# Tuning an antibody Fv against ribosomal protein uL11

The target is large ribosomal subunit protein uL11 from Deinococcus radiodurans: MKKVAGIVKLQLPAGKATPAPPVGPALGQYGANIMEFTKAFNAQTADKGDAIIPVEITIYADRSFTFITKTPPMSYLIRKAAGIGKGSSTPNKAKVGKLNWDQVLEIAKTKMPDLNAGSVEAAANTVAGTARSMGVTVEGGPNA

The starting Fv, numbered sequentially along each chain: VH: QITLKESGPTLVKPTQTLTLTCTFSGFSESIDKIPASWIRQPPGKALEWLASIFLKDVKPYNPSLKSRLTVTKDTSKNQVVLTMTNMDPVDTATYYCARLKSNVMEYWGQGTLVTVSS VL: DIQMTQSPSSLSTSVGDRVTITCRASQDIYSLLAWYQQKPGKAPKLLIYDATTLQSGVASRFSGSGSGTDFTFTISSLQPEDVATYFCQQYNKHPFTFGQGTKLEIK

The site combines helical target residues (G24, P25, G28, Q29, Y30, I34, M35, K39), strand residues (A5, Y60, R63) and loop residues (P19, G31, N33, A61). Initially, CDR-H2 covers target Q29 to G31 and reaches A5 and R63, CDR-H3 sits by target G24, and CDR-L1 lies against target M35.

Structures and outcomes here are computed rather than measured, with each effect based on how a structure prediction model rates the interface.

## 1. Heavy-chain 102, light-chain 93

With S to V at heavy-chain position 102 and K to F at light-chain position 93, the predicted binding verdict is favorable. Valine extends serine's contact with target G24 to P25, plausibly a good nonpolar match, although heavy-chain N103 loses its hydrogen bond to the target A32 backbone. The lysine only grazes target N33 and the phenylalanine finds no lasting partner. Neither substitution is isolated, and both enter the template, the best design so far.

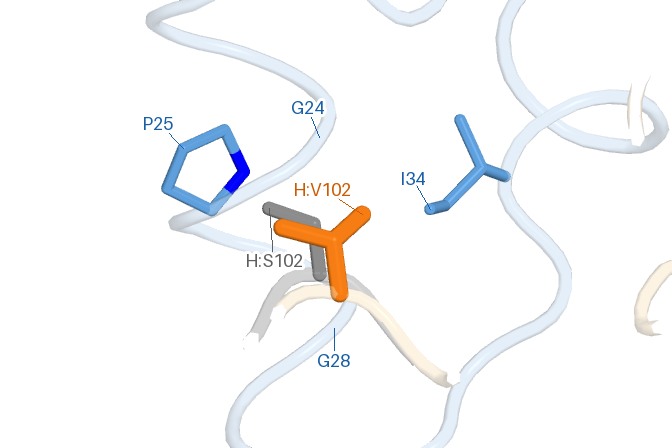
S to V at heavy-chain position 102 with target G24, P25, G28 and I34 (old side chain gray, new orange, target blue). Dashes in these pictures mark polar contacts in a single prediction; the description keeps to bonds found in a majority of the models.

## 2. Heavy-chain 54 and 103

Predicted binding verdict for F to L at heavy-chain position 54 and N to H at 103: greatly worsened. The phenylalanine lies across target Q29, Y30 and G31, while the asparagine is peripheral. The variant has no reliable placement, so losing the ring is only a possible cause.

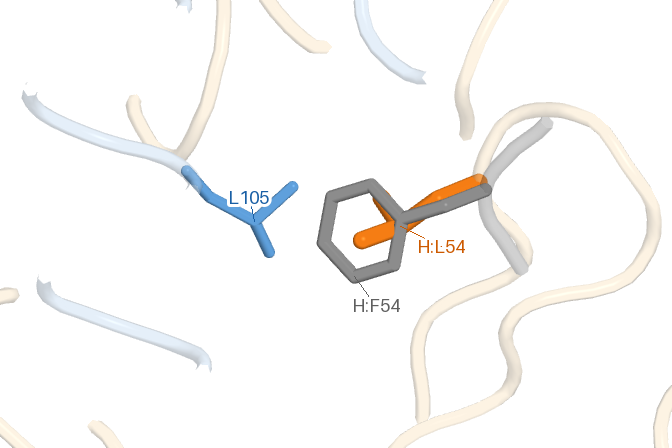
F to L at heavy-chain position 54, template superposed, with target L105.

## 3. Heavy-chain 54

Set against the template, F to Y at heavy-chain position 54 gives slightly superior predicted binding. Tyrosine keeps a ring on target Q29, Y30 and G31, while light-chain H94 loses its hydrogen bond to target R63. These contacts don't explain the gain. The tyrosine is carried forward.

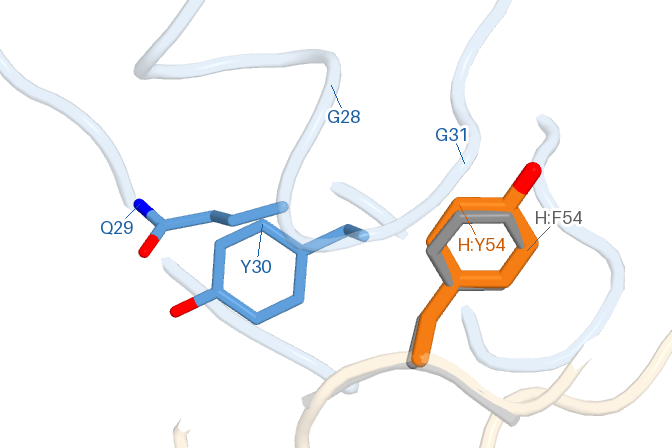
F to Y at heavy-chain position 54 with target G28 through G31.

## 4. Heavy-chain 58, light-chain 93

The variant with V to K at heavy-chain position 58 and F to D at light-chain position 93 is predicted to be a much weaker binder. The valine rests on target A61 and R63, so lysine might be repelled by the arginine. With the pose uncertain, the aspartate could also be responsible.

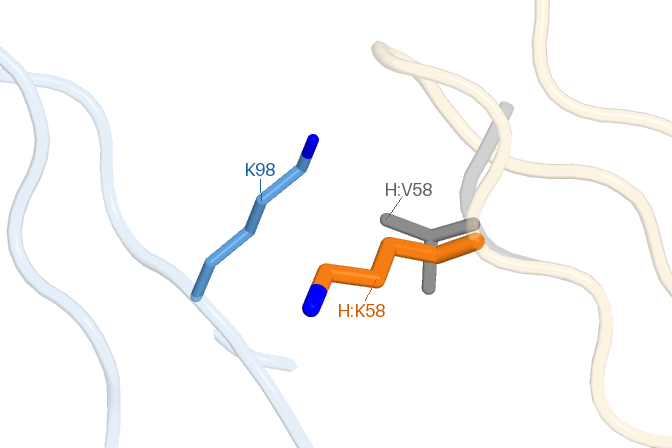
V to K at heavy-chain position 58, template superposed, with target K98.

## 5. Heavy-chain 54, 55, 60 and 103

The heavy chain takes Y to F at position 54, L to H at 55, P to W at 60 and N to H at 103. Severe impairment of predicted binding follows. In the template, heavy-chain L55 nestles against target Q29 and Y30, and heavy-chain P60 against target R63. Polar histidine or bulky tryptophan may fit these spots poorly, but no dependable pose emerges.

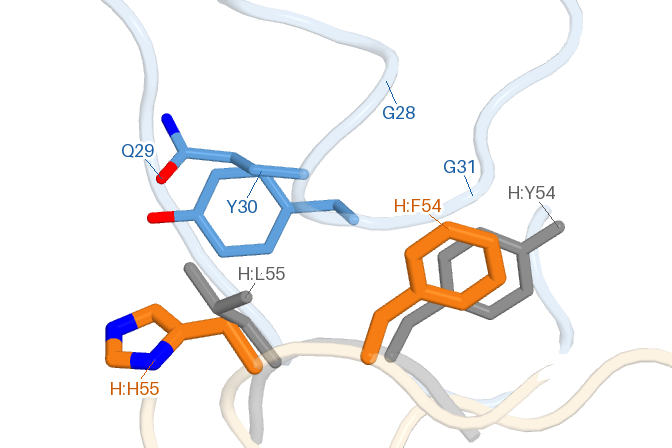
Y to F and L to H at heavy-chain positions 54 and 55 with target G28 through G31.

## 6. Heavy-chain 54, 56 and 102, light-chain 31

Under Y to F at heavy-chain position 54, K to H at 56 and V to S at 102, plus S to Y at light-chain position 31, modelled binding is far worse. Two substitutions restore starting residues. Suspicion therefore falls on the histidine, which replaces a contact with target A5, or the tyrosine, which adds bulk where serine has no regular partner. The model is too uncertain to decide.

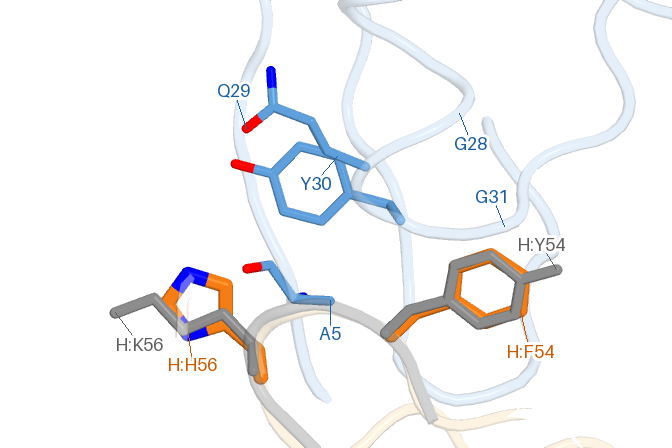
Y to F and K to H at heavy-chain positions 54 and 56 with target A5 and G28 through G31.

## 7. Heavy-chain 58, light-chain 30, 32 and 94

For V to I at heavy-chain position 58, with light-chain Y to F at 30, L to Y at 32 and H to W at 94, the predicted verdict is strongly unfavorable. Light-chain Y30 and L32 normally share target M35, and the other two positions meet target R63. Three side chains grow, so crowding is plausible, but the new contacts are unresolved.

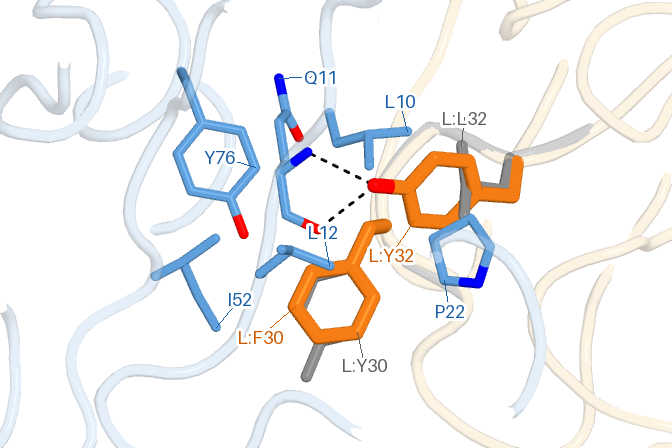
L to Y and Y to F at light-chain positions 32 and 30, template superposed, with target L10, Q11, L12, P22, I52 and Y76.

## 8. Heavy-chain 60 and 102

Predicted binding verdict for P to A at heavy-chain position 60 and V to S at 102: steady. Alanine still meets target R63, while serine loosens the contact with target G24 and P25. Target R63 trades light-chain H94 for contact with heavy-chain Y54 and a hydrogen bond to the heavy-chain K59 backbone. Gains and losses may cancel, and the template stays.

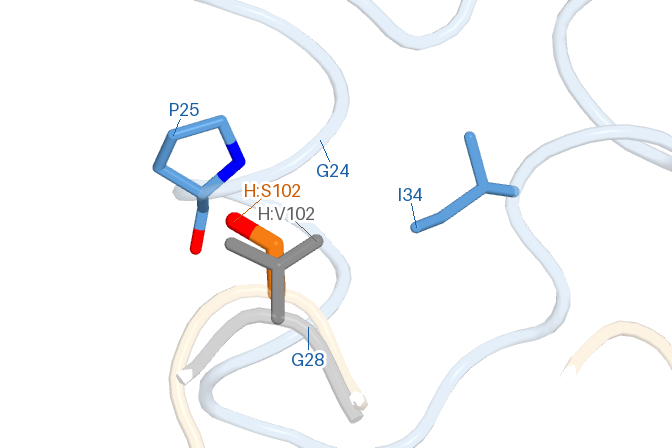
V to S at heavy-chain position 102 with target G24, P25, G28 and I34.

## 9. Heavy-chain 60 and 103

Compared with the template, P to A at heavy-chain position 60 with N to T at 103 is about indistinguishable in predicted binding. Alanine keeps target R63, and threonine, like asparagine, only brushes target G28. The heavy chain gains contacts with target Q29, Y30 and R63, perhaps offsetting light-chain losses at target P19, M35 and R63. Neither substitution is adopted here.

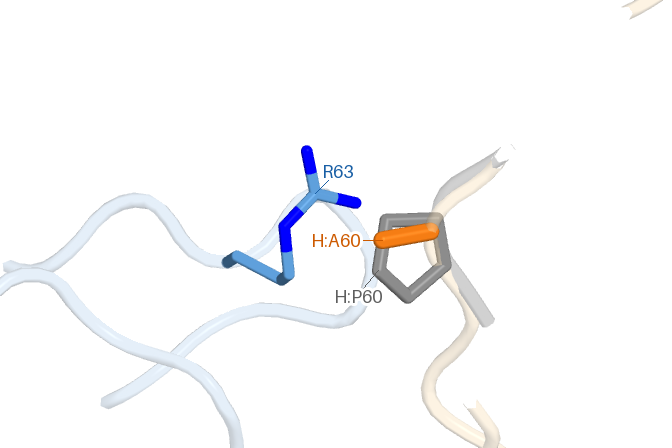
P to A at heavy-chain position 60 with target R63.

## 10. Heavy-chain 56

Under K to S at heavy-chain position 56, predicted binding is essentially unaffected. Serine keeps the contact with target A5 and hydrogen-bonds to its backbone, and light-chain H94 regains its bond to target R63. Extra hydrogen bonds need not pay, perhaps because they replace bonds to water. The template is unchanged.

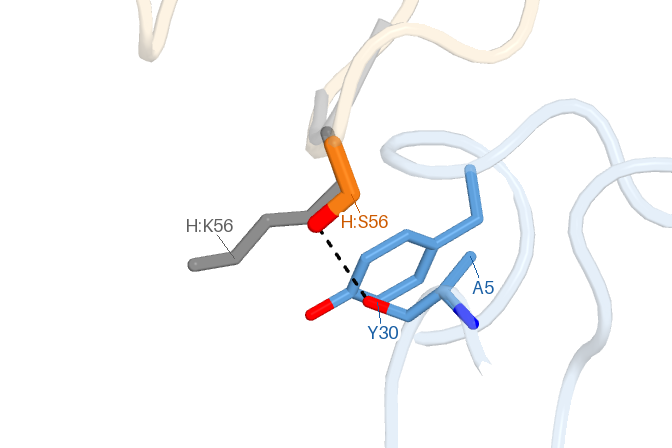
K to S at heavy-chain position 56 with target A5 and Y30.

## 11. Heavy-chain 54

Looking at Y to Q at heavy-chain position 54, the computed binding verdict is strongly unfavorable. The Fv no longer settles convincingly on the target. Flexible, polar glutamine probably cannot replace a flat ring over target Q29, Y30 and G31, where glycine leaves the backbone accessible.

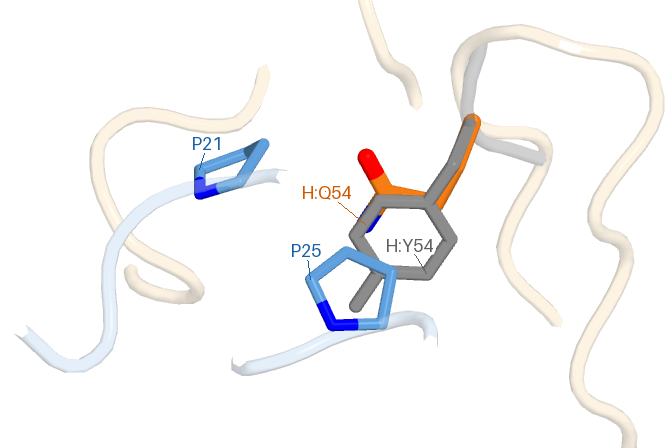
Y to Q at heavy-chain position 54, template superposed, with target P21 and P25.

## 12. Heavy-chain 103, light-chain 93

Predicted binding verdict for N to T at heavy-chain position 103 and F to K at light-chain position 93: greatly worsened. Threonine is tolerated in variant 9, which points tentatively to the lysine. Yet light-chain F93 only skims target N33 and the new pose is unreliable, so the contacts offer no explanation.

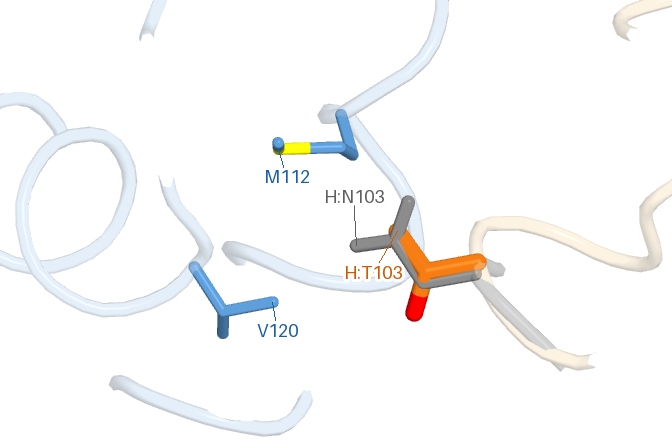
N to T at heavy-chain position 103, template superposed, with target M112 and V120.

## 13. Heavy-chain 54, 56, 58 and 60

Heavy-chain Y to F at position 54, K to D at 56, V to L at 58 and P to S at 60 together roughly match the template in predicted binding. The ring stays on its patch, leucine additionally reaches target A5 and Y30, and serine hydrogen-bonds to target R63. Against that, aspartate hardly meets target A5, and light-chain Y30 leaves target K39. The template stands.

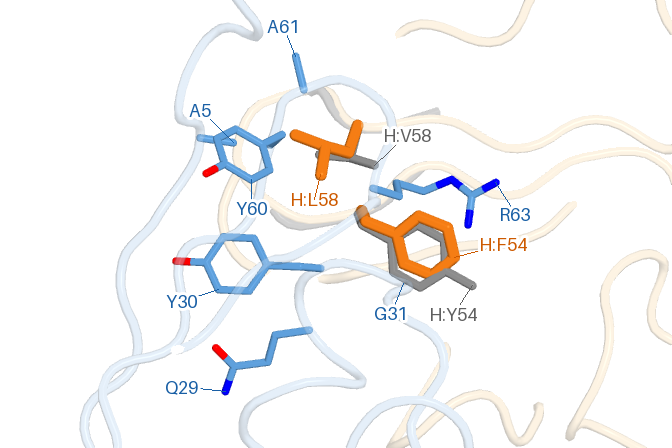
Y to F and V to L at heavy-chain positions 54 and 58 with target A5, Q29, Y30, G31, Y60, A61 and R63.

## 14. Heavy-chain 56, 60, 102 and 103

The variant with heavy-chain K to S at position 56, P to A at 60, V to S at 102 and N to T at 103 is predicted to be a slightly stronger binder. Heavy-chain S56 hydrogen-bonds to the target A5 backbone, and heavy-chain S102 exchanges valine's packing for a bond to the target G24 backbone. Threonine now sits against target G28. Target R63 keeps its contact at heavy-chain position 60 and bonds to the heavy-chain K59 backbone, though it loses packing with light-chain H94.

Each substitution appears earlier in a neutral variant. Together, the smaller side chains may let both loops seat more closely. All four join the template.

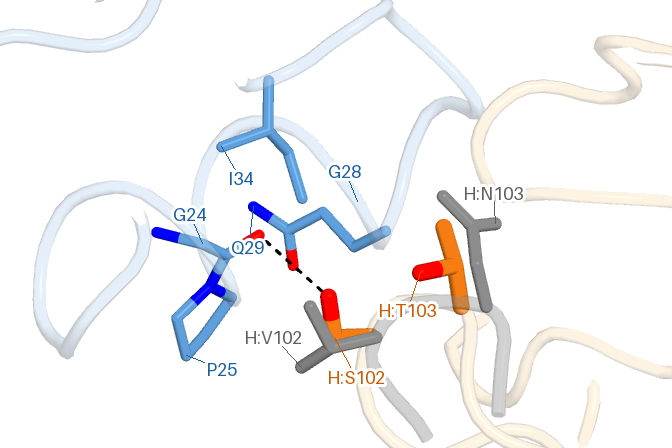
V to S and N to T at heavy-chain positions 102 and 103 with target G24, P25, G28, Q29 and I34.

## 15. Heavy-chain 54 and 55

The heavy chain is changed by Y to Q at position 54 and L to F at 55. Predicted binding is badly impaired. Both original residues cover target Q29 and Y30, and their replacements cannot be placed with confidence. Given variant 11, glutamine alone could account for this.

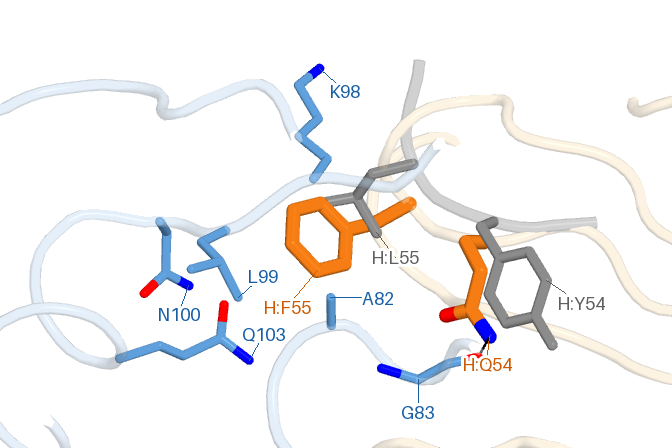
Y to Q and L to F at heavy-chain positions 54 and 55, template superposed, with target A82, G83, K98, L99, N100 and Q103.

## 16. Heavy-chain 58 and 102, light-chain 30 and 94

Under heavy-chain V to F at position 58 and S to H at 102, with light-chain Y to S at 30 and H to E at 94, expected binding is far worse. The new rings may crowd target A61 and G24, while serine probably gives up tyrosine's contact with target M35 and K39. No trustworthy pose distinguishes these possibilities.

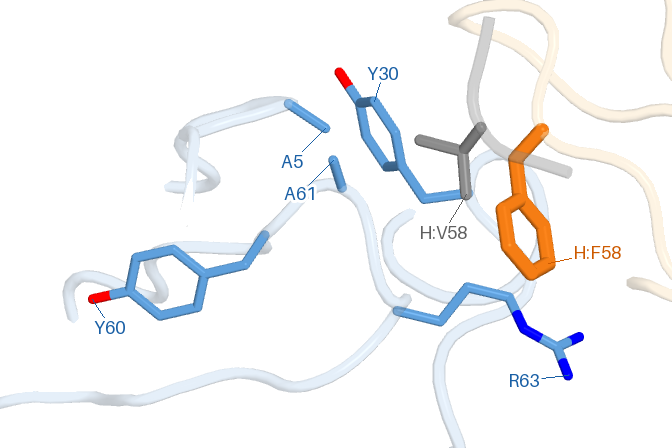
V to F at heavy-chain position 58 with target A5, Y30, Y60, A61 and R63.

## 17. Heavy-chain 55

For L to Y at heavy-chain position 55, the predicted verdict is strongly unfavorable. Leucine fits against target Q29 and Y30 while its backbone hydrogen-bonds to that of Q29. The variant's placement is doubtful, but a ring may disrupt this close approach, which would also fit histidine and phenylalanine in variants 5 and 15.

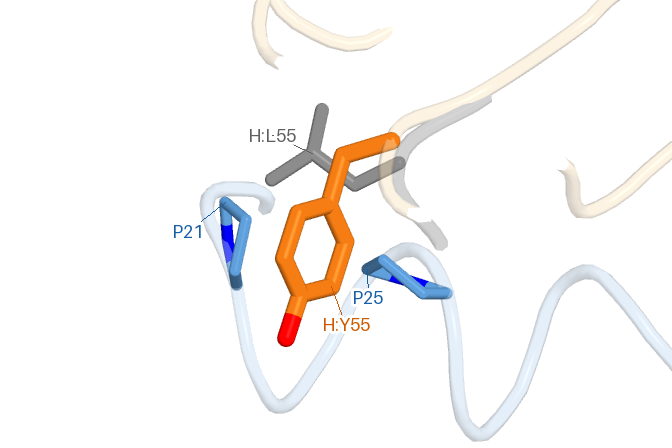
L to Y at heavy-chain position 55, template superposed, with target P21 and P25.

## 18. Heavy-chain 54, 56 and 103, light-chain 94

Predicted binding verdict for heavy-chain Y to L at position 54, S to W at 56 and T to D at 103, plus light-chain H to N at 94: greatly worsened. The Fv shifts to another surface. Tryptophan lies among target residues including I53, P72 and Y76, while aspartate forms a salt bridge with target K80 but approaches like-charged D50. These contacts apparently fail to replace those at target A5 and G28 to G31.

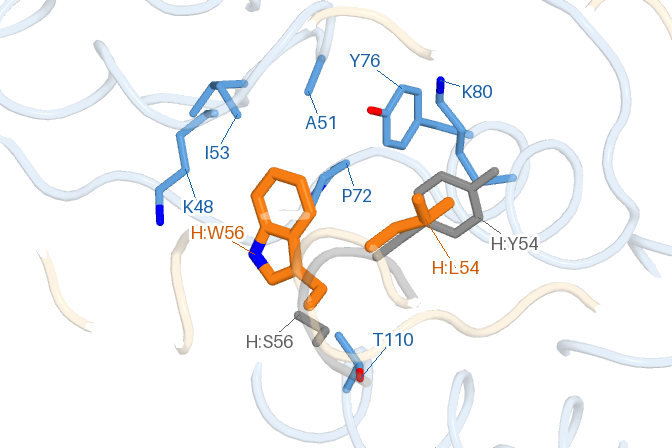
S to W and Y to L at heavy-chain positions 56 and 54, template superposed, with target K48, A51, I53, P72, Y76, K80 and T110.

## What the predictions favor

The best design overall is variant 14: VH: QITLKESGPTLVKPTQTLTLTCTFSGFSESIDKIPASWIRQPPGKALEWLASIYLSDVKAYNPSLKSRLTVTKDTSKNQVVLTMTNMDPVDTATYYCARLKSTVMEYWGQGTLVTVSS VL: DIQMTQSPSSLSTSVGDRVTITCRASQDIYSLLAWYQQKPGKAPKLLIYDATTLQSGVASRFSGSGSGTDFTFTISSLQPEDVATYFCQQYNFHPFTFGQGTKLEIK

It differs from the start by heavy-chain Y54, S56, A60 and T103 and light-chain F93. Its predicted binding is far better than the start's, with moderate confidence in the interface.

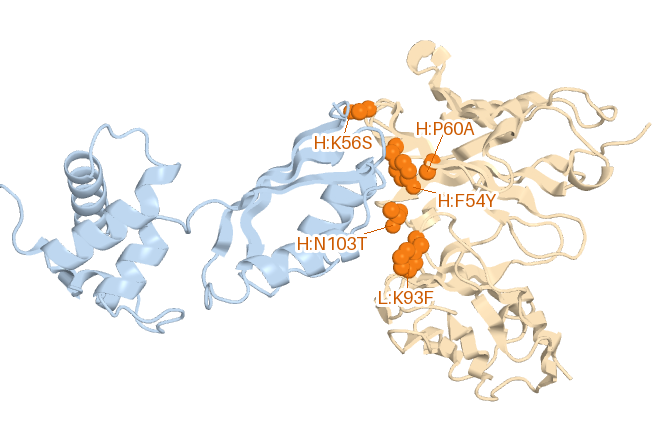
The final complex, target pale blue and binder pale orange, with side chains that differ from the start as orange spheres.

The predictions favor an interface centered on CDR-H2, with an aromatic ring at heavy-chain 54, tyrosine by a little, and leucine at 55, together covering target Q29 to G31. Single substitutions support both preferences.

The remaining advice rests mostly on combinations. Heavy-chain 58 accepts valine or leucine against target A61 and R63, with a small residue at heavy-chain 60. Short hydroxyl-bearing side chains at heavy-chain 56, 102 and 103 suit target A5, G24 and G28 as a set. The best model retains light-chain Y30 and L32 around target M35, the light-chain N92 backbone bond to target N33, and light-chain F93, whose role is unexplained.

The predictions argue against removing the ring at heavy-chain 54 or adding one at 55 and, less certainly, against positive charge at heavy-chain 58 or several bulky additions around the rim.